Minibinder edits against YcgZ from Mixta

An arginine just short of the C-terminus marks one edge of the binding site on YcgZ, a putative two-component-system connector protein from Mixta. The rest of the site is mostly helical, with leucines flanked by charged side chains. All structures here were modelled, and every effect on binding is a prediction drawn from them, with nothing measured.

Target sequence: MMQQQRWTPEAGCKPVQPYAMADSTIPTRQETLGQVVEDILRAGQSVNRKAICSRLLVKLDGAAGTEMETHYHGLLALVLGRE

Starting binder, 94 residues: QRRRRRLSRRIYRRFLRQFRRFVEQIAENLDDGEIRDHAEIFLELFENFSDNAVLAFKIFIRLVGRRTKDEKIRKIVEEAARLLEEFMEFLRNQ

The binder met the target with its second and third helices and the loop between them. Each mutant was built on the best design so far, called the reference, and compared with it. The starting binder was the first reference.

1. Asp51Glu and Ile59Glu were examined together, and predicted binding was greatly diminished. In helix 3, Asp51 had formed a salt bridge with target Lys50, while Ile59 lay against target Leu57, Leu60 and Asp61. The mutant had no reliable pose. A carboxylate among leucines and beside another acid was a plausible cause, though neither edit was tested alone.

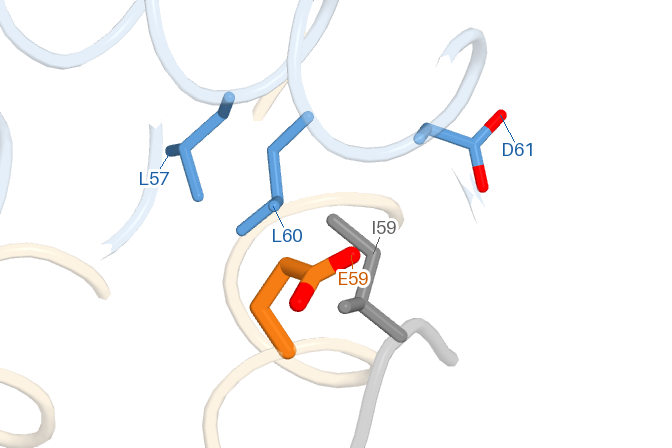
Ile59Glu beside target Leu57, Leu60 and Asp61, with the old side chain gray, the new one orange and target residues blue. The close-ups each come from a single predicted structure, whose polar contacts are dashed; the text goes by what most predictions agree on, which may be fewer bonds.

2. Glu44Arg, Phe49Ser, Ala56Phe and Ile59Val left a weaker predicted binder. In helix 2, Arg44 gave up the salt bridge to target Arg82 and brought like charges together. In the loop, Phe49 had covered target Arg49, Lys50, Cys53 and Leu80, of which the small serine kept only Lys50. Phe56 gained contact with target Leu57 while Val59 lost it.

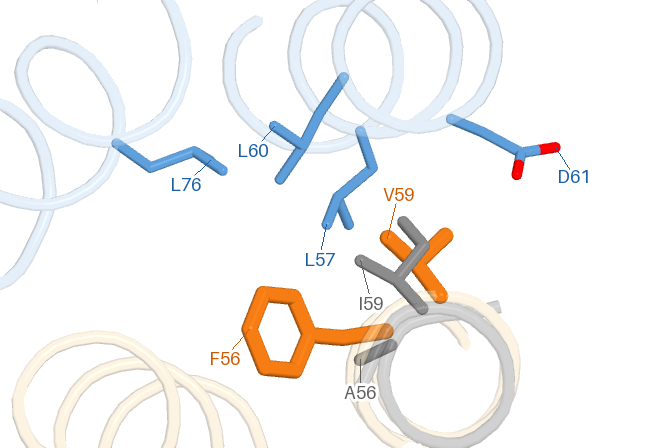
Ile59Val and Ala56Phe with target Leu57, Leu60, Asp61 and Leu76.

3. The Ile41Thr and Arg66Tyr edits hurt predicted binding. Ile41, in helix 2, had rested on target His73 and Ala77, whereas Arg66, in helix 3, only grazed target Gly65. No dependable pose emerged, but a smaller, more polar residue at 41 seemed the likelier problem.

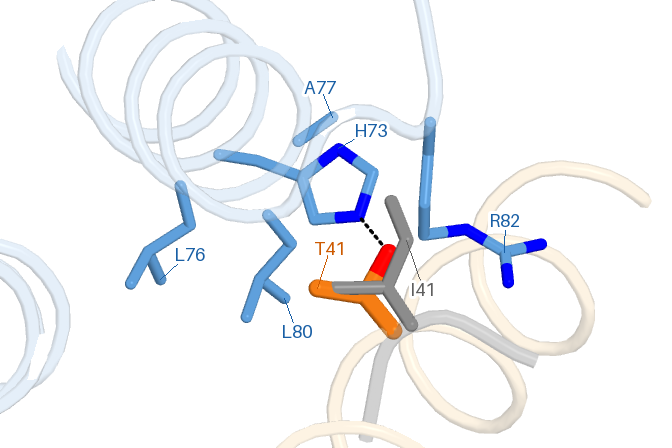
Ile41Thr with target His73, Leu76, Ala77, Leu80 and Arg82.

4. Once Glu40Lys, Ile41Gln, Phe49Trp and Arg62Lys were introduced, the predicted interaction weakened sharply. The mutant could not be placed with confidence. The edits reversed a charge paired with target Arg82, made position 41 polar, enlarged the loop's ring and replaced an arginine that gripped target Asp61 by both side chain and backbone. Blame could not be divided among them.

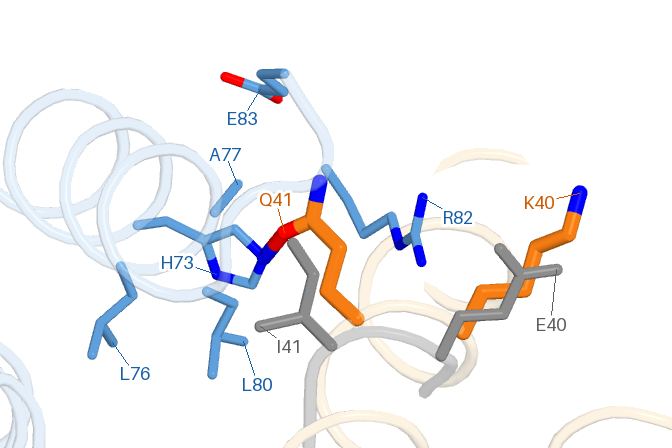
Ile41Gln and Glu40Lys near target His73, Ala77, Leu80 and Arg82.

5. The mutant with Glu40Lys and Ile41Ala was expected to bind more weakly than the reference. Lysine could not replace the salt bridge to target Arg82, and alanine was too short to keep isoleucine's contacts with target His73 and Ala77. Both losses probably mattered.

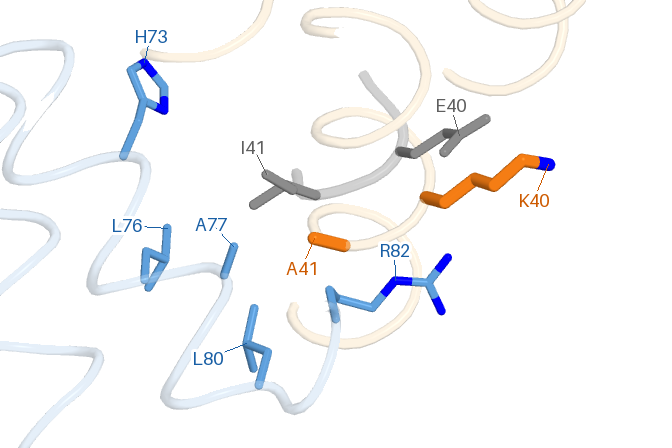
Ile41Ala and Glu40Lys near target His73, Ala77, Leu80 and Arg82.

6. Asp51His with Arg62Pro lowered predicted binding. The edits removed the charged partners of target Lys50 and Asp61 at those positions, and proline, lacking a backbone NH, may also have disrupted helix 3. No trustworthy pose was available to check this.

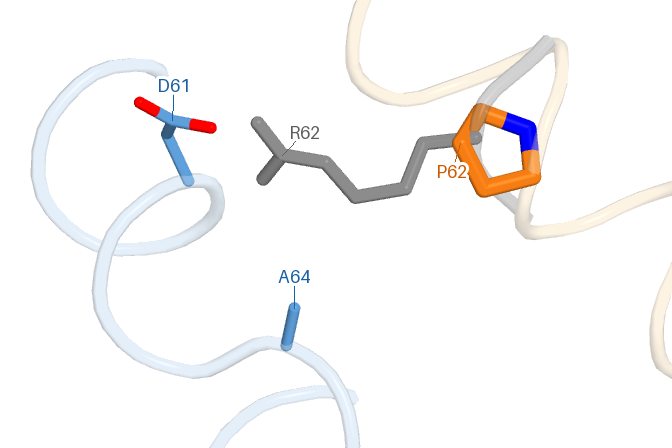
Arg62Pro with target Asp61 and Ala64.

7. His38Ile and Ile41Leu, both in helix 2, greatly enhanced predicted binding. Ile38 stayed against target His73, now offering a nonpolar surface. Leucine, which branches farther from the backbone than isoleucine, shifted position 41 from target His73 and Ala77 toward Leu76, Leu80 and Arg82. Binder Arg62 and Leu63 also picked up target Glu69, although Phe42 left His73. Better hydrophobic packing was a reasonable explanation, with credit going to the pair. This mutant became the reference.

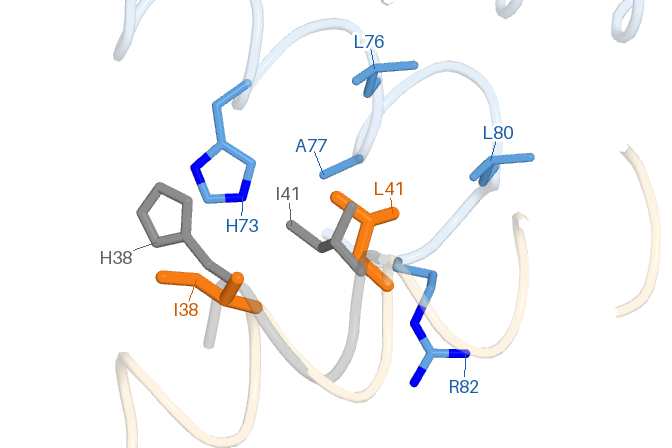
Ile41Leu and His38Ile with target His73, Leu76, Ala77, Leu80 and Arg82.

8. Glu44Asp, Asn52Leu and Arg62Lys made a much weaker predicted binder. The shorter Asp44 hardly reached target Arg82. In helix 3, Leu52 exchanged a hydrogen bond to target Ser54 for added packing on Cys53. Lys62 kept the salt bridge to target Asp61 but lost the one to Glu69 and the backbone hydrogen bonds, and binder Lys58 also let go of Asp61. The combined loss of polar contacts may have been responsible.

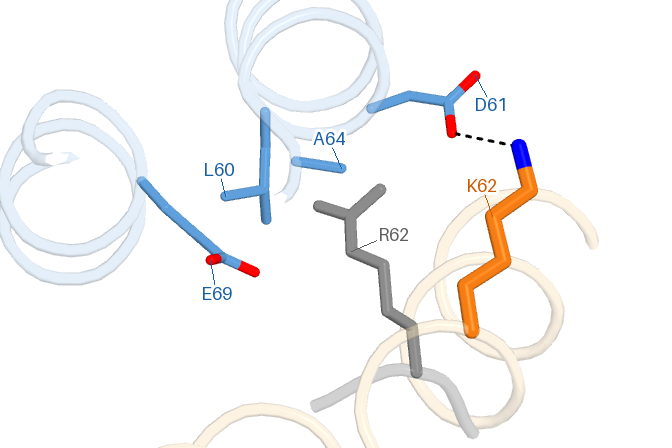
Arg62Lys with target Leu60, Asp61, Ala64 and Glu69.

9. The Gln1Asn, Ile59Val and Arg62Lys edits helped predicted binding. Position 1 made no lasting contact, and Val59 kept isoleucine's partners, target Leu57, Leu60 and Asp61. Lys62 held target Asp61 by both a salt bridge and a backbone hydrogen bond. It gave up target Glu69, but binder Arg67 paired with that acid and hydrogen-bonded to His73, while binder Phe42 gained Leu57. These rearrangements may explain the gain, since Ile59Val and Arg62Lys had each appeared in poorer mutants. This became the reference.

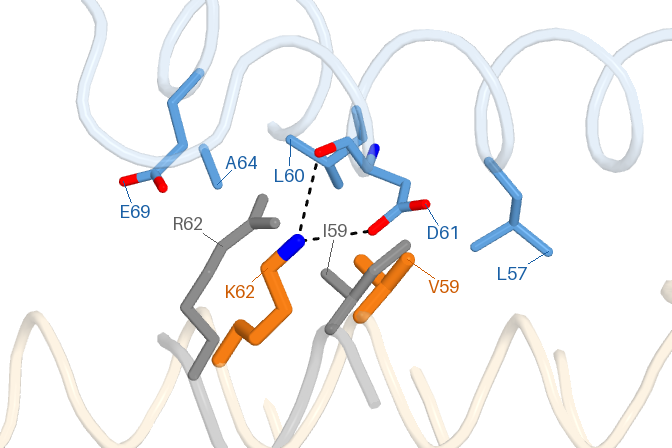
Ile59Val and Arg62Lys with target Leu57, Leu60, Asp61, Ala64 and Glu69.

10. With Lys58Asn and Leu63Met in helix 3, the modelled interaction weakened greatly. Neutral Asn58 lost the salt bridge to target Asp61, and Met63 lost leucine's hold on target Glu69 and His73. The binder shifted, and even Glu40 parted from target Arg82, suggesting that one or both original residues helped position the whole interface.

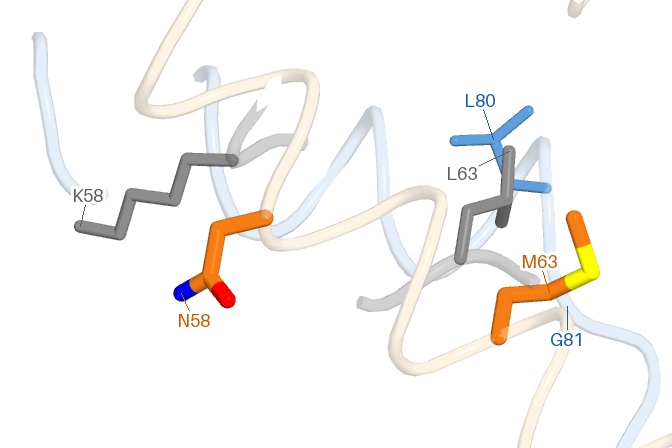
Leu63Met and Lys58Asn with target Leu80 and Gly81, the old binder overlaid on the mutant's pose.

11. One would have expected the Ile38Phe, Phe42Val and Leu63Tyr mutant to bind far more weakly. Phe38 added target Leu60 to its contact with His73, but the small Val42 no longer reached Leu57, and Tyr63 kept Glu69 while losing His73. Binder Leu45 also left target Leu76. Moving the ring along helix 2 apparently did not make up for the lost packing.

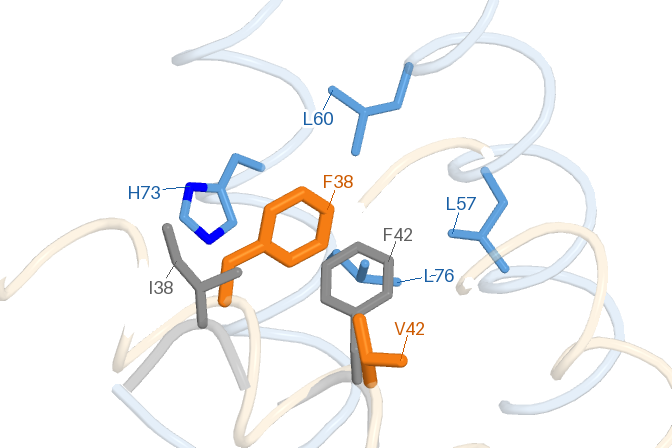
Ile38Phe and Phe42Val with target Leu57, Leu60, His73 and Leu76.

12. Leu41Ile, Phe42Gln, Phe49Val and Val59Phe lowered predicted binding drastically. All four positions had been packed against the target: 41 on Leu76, Ala77, Leu80 and Arg82, 42 on Leu57, 49 on Arg49 and Leu80, and 59 on Leu57, Leu60 and Asp61. No reliable pose was found, perhaps because so much of the hydrophobic face changed shape at once.

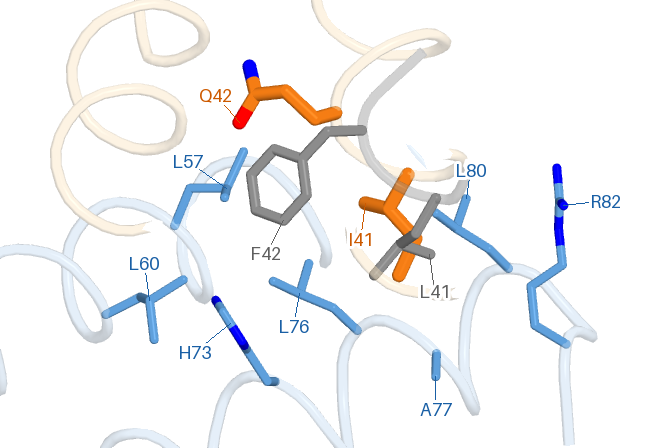
Leu41Ile and Phe42Gln near target Leu57, Leu60, Leu76 and Leu80.

13. Leu45Phe, Ser50Val, Leu55Trp and Arg66His strongly diminished predicted binding. Leu45 had fitted against target Cys53, Leu76 and Leu80, and Leu55 against Leu57, Val58 and Asp61, so large rings may have crowded both spots. Arg66 had by now formed a salt bridge with target Glu69, while Ser50 was marginal. Without a credible pose, the cause remained uncertain.

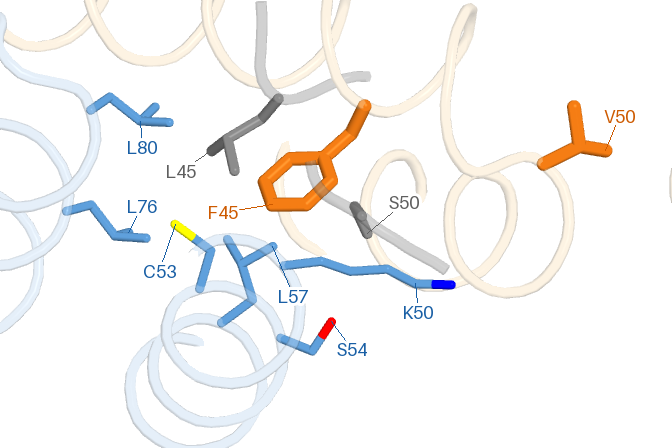
Leu45Phe and Ser50Val near target Lys50, Cys53, Leu57, Leu76 and Leu80.

14. Leu41Met, Glu44Asn and Lys58Tyr left a far weaker predicted binder. The edits removed charges paired with target Arg82 and Asp61 and put a more flexible chain against target Leu76 and Leu80. The mutant had no dependable placement, so any of these could have contributed.

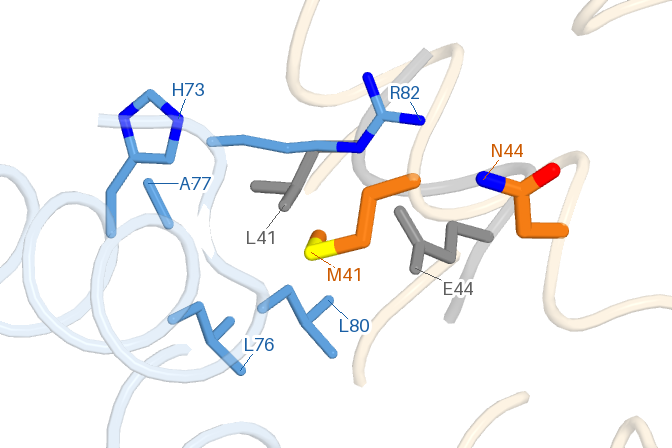
Leu41Met and Glu44Asn near target Leu76, Leu80 and Arg82, the mutant overlaid on the earlier design's pose.

15. The Glu44Asp and Ser50Pro edits were about neutral for predicted binding. Unlike in mutant 8, Asp44 kept the salt bridge to target Arg82. Ser50 had only brushed target Lys50 and Leu57, and its place at the start of helix 3 is one where proline is often tolerated. The reference was kept.

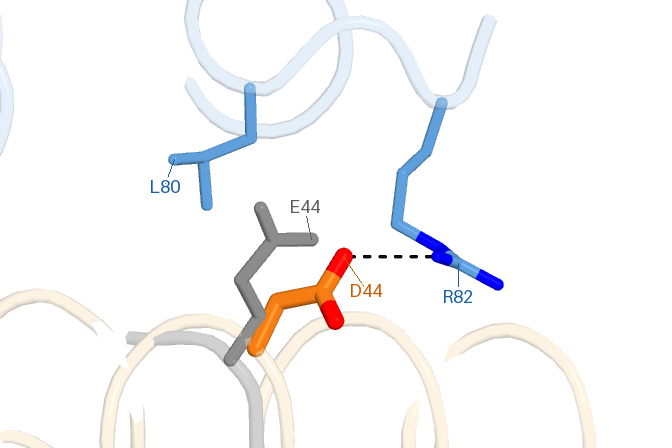
Glu44Asp with target Leu80 and Arg82.

16. Once Leu41Trp, Phe49Ile and Leu55Trp were in place, the predicted interaction weakened severely. Tryptophan may have been too bulky where the leucines had met target Leu76 and Leu80 on one side and Leu57 on the other. The ring against target Arg49 was gone as well. No convincing pose was available to separate these effects.

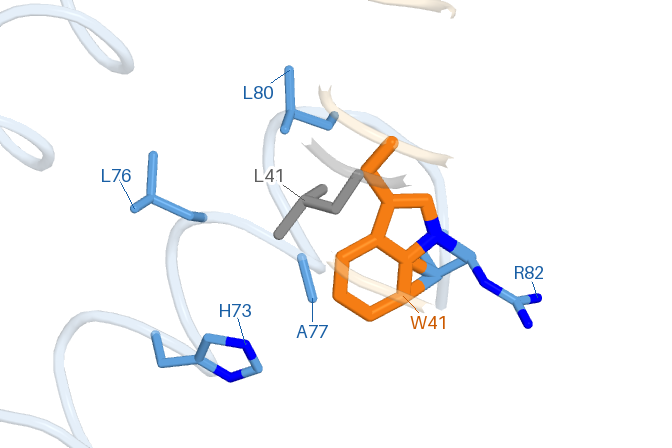
Leu41Trp with target His73, Leu76, Ala77, Leu80 and Arg82.

17. The Glu44Arg, Phe49Trp, Asp51Ser and Arg66Asn mutant was expected to bind much more weakly. Arg44 and Asn66 lost the salt bridges to target Arg82 and Glu69. Trp49 merely grazed target Lys50, where phenylalanine had lain on Arg49 and Leu80, and Ser51 lost an already faint contact. The binder moved, plausibly because it had lost anchors at both ends of the site.

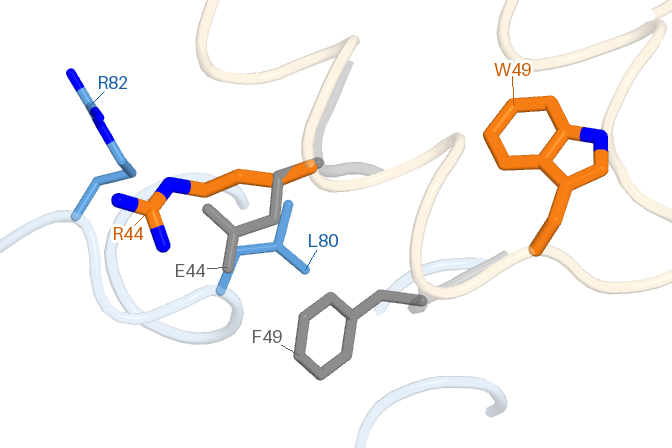
Phe49Trp and Glu44Arg with target Leu80 and Arg82, the old binder overlaid on the mutant's pose.

18. Phe19Met, Leu45Ile, Phe46Ile and Asn52Leu raised predicted binding. Ile45 kept target Leu76 and Leu80 and exchanged Cys53 for Leu57. Asn52 no longer had a lasting contact in the reference, whereas Leu52 lay on target Lys50, Ser54 and Leu57. Fuller cover of Leu57 was the likely benefit, although Asn52Leu had not rescued mutant 8. Positions 19 and 46 stayed off the target but could have acted through the fold. This became the reference.

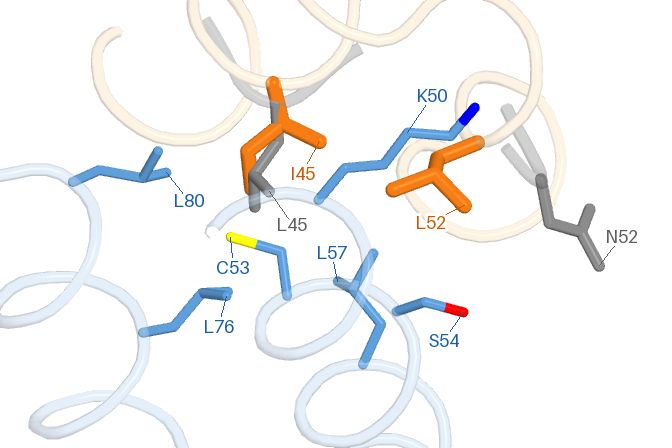
Leu45Ile and Asn52Leu with target Lys50, Cys53, Ser54, Leu57, Leu76 and Leu80.

19. Glu40Gln, Leu41Ile and Glu44Asp diminished predicted binding. Gln40 still touched target Arg82 but could not form a salt bridge, while Asp44 kept its own. Ile41 retained only target Ala77, losing Leu76, Leu80 and Arg82. Because Glu44Asp had been tolerated in mutant 15, the other two edits were the likelier causes.

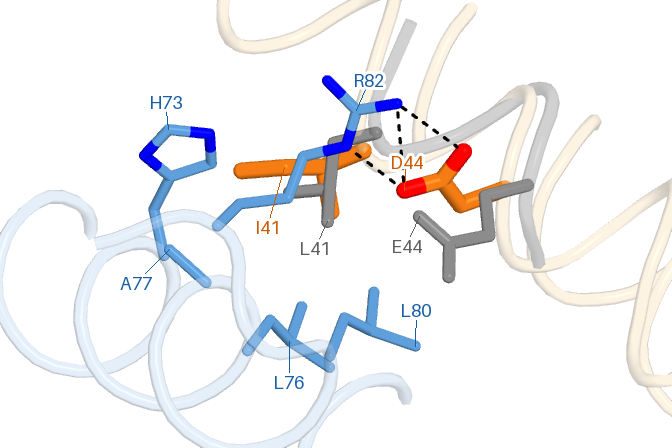
Leu41Ile and Glu44Asp with target His73, Leu76, Ala77, Leu80 and Arg82.

Mutant 18 was the best design overall, with a confidently modelled interface and far better predicted binding than the start. It carried Gln1Asn, Phe19Met, His38Ile, Ile41Leu, Leu45Ile, Phe46Ile, Asn52Leu, Ile59Val and Arg62Lys.

Final binder: NRRRRRLSRRIYRRFLRQMRRFVEQIAENLDDGEIRDIAELFLEIIENFSDLAVLAFKVFIKLVGRRTKDEKIRKIVEEAARLLEEFMEFLRNQ

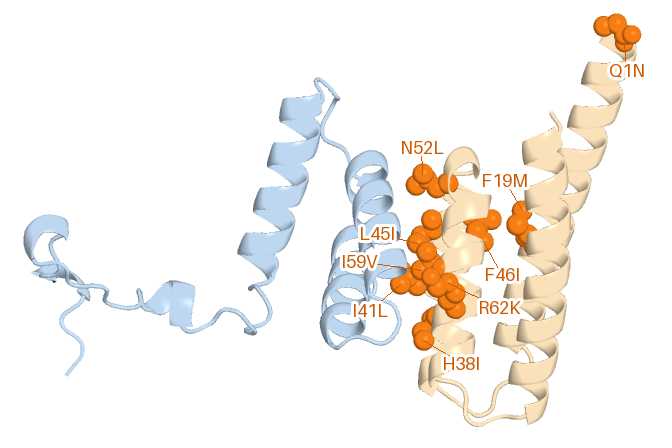
The final complex, with the target pale blue, the binder pale orange and side chains that differ from the start as orange spheres.

Every mutant combined edits, so single-position preferences remain inferences. The predictions favored a hydrophobic center of mostly medium-sized side chains. Binder Leu41 and Ile45 covered target Leu76 and Leu80, while Phe42, Ile45, Leu52, Leu55, Ala56 and Val59 surrounded target Leu57. Binder Ile38 and Leu63 met target His73, and Phe49 lay against target Arg49 and Lys50.

Around that center, the predictions favored complementary charges: acids at binder 40 and 44 for target Arg82, an acid at 51 for target Lys50, lysines at 58 and 62 for target Asp61, and arginines at 66 and 67 for target Glu69. They argued against positive charges facing Arg82, small or polar residues at binder 41, 42 and 49, an acid at 59, proline at 62, and larger aromatics at 41, 45, 49, 55 and 59.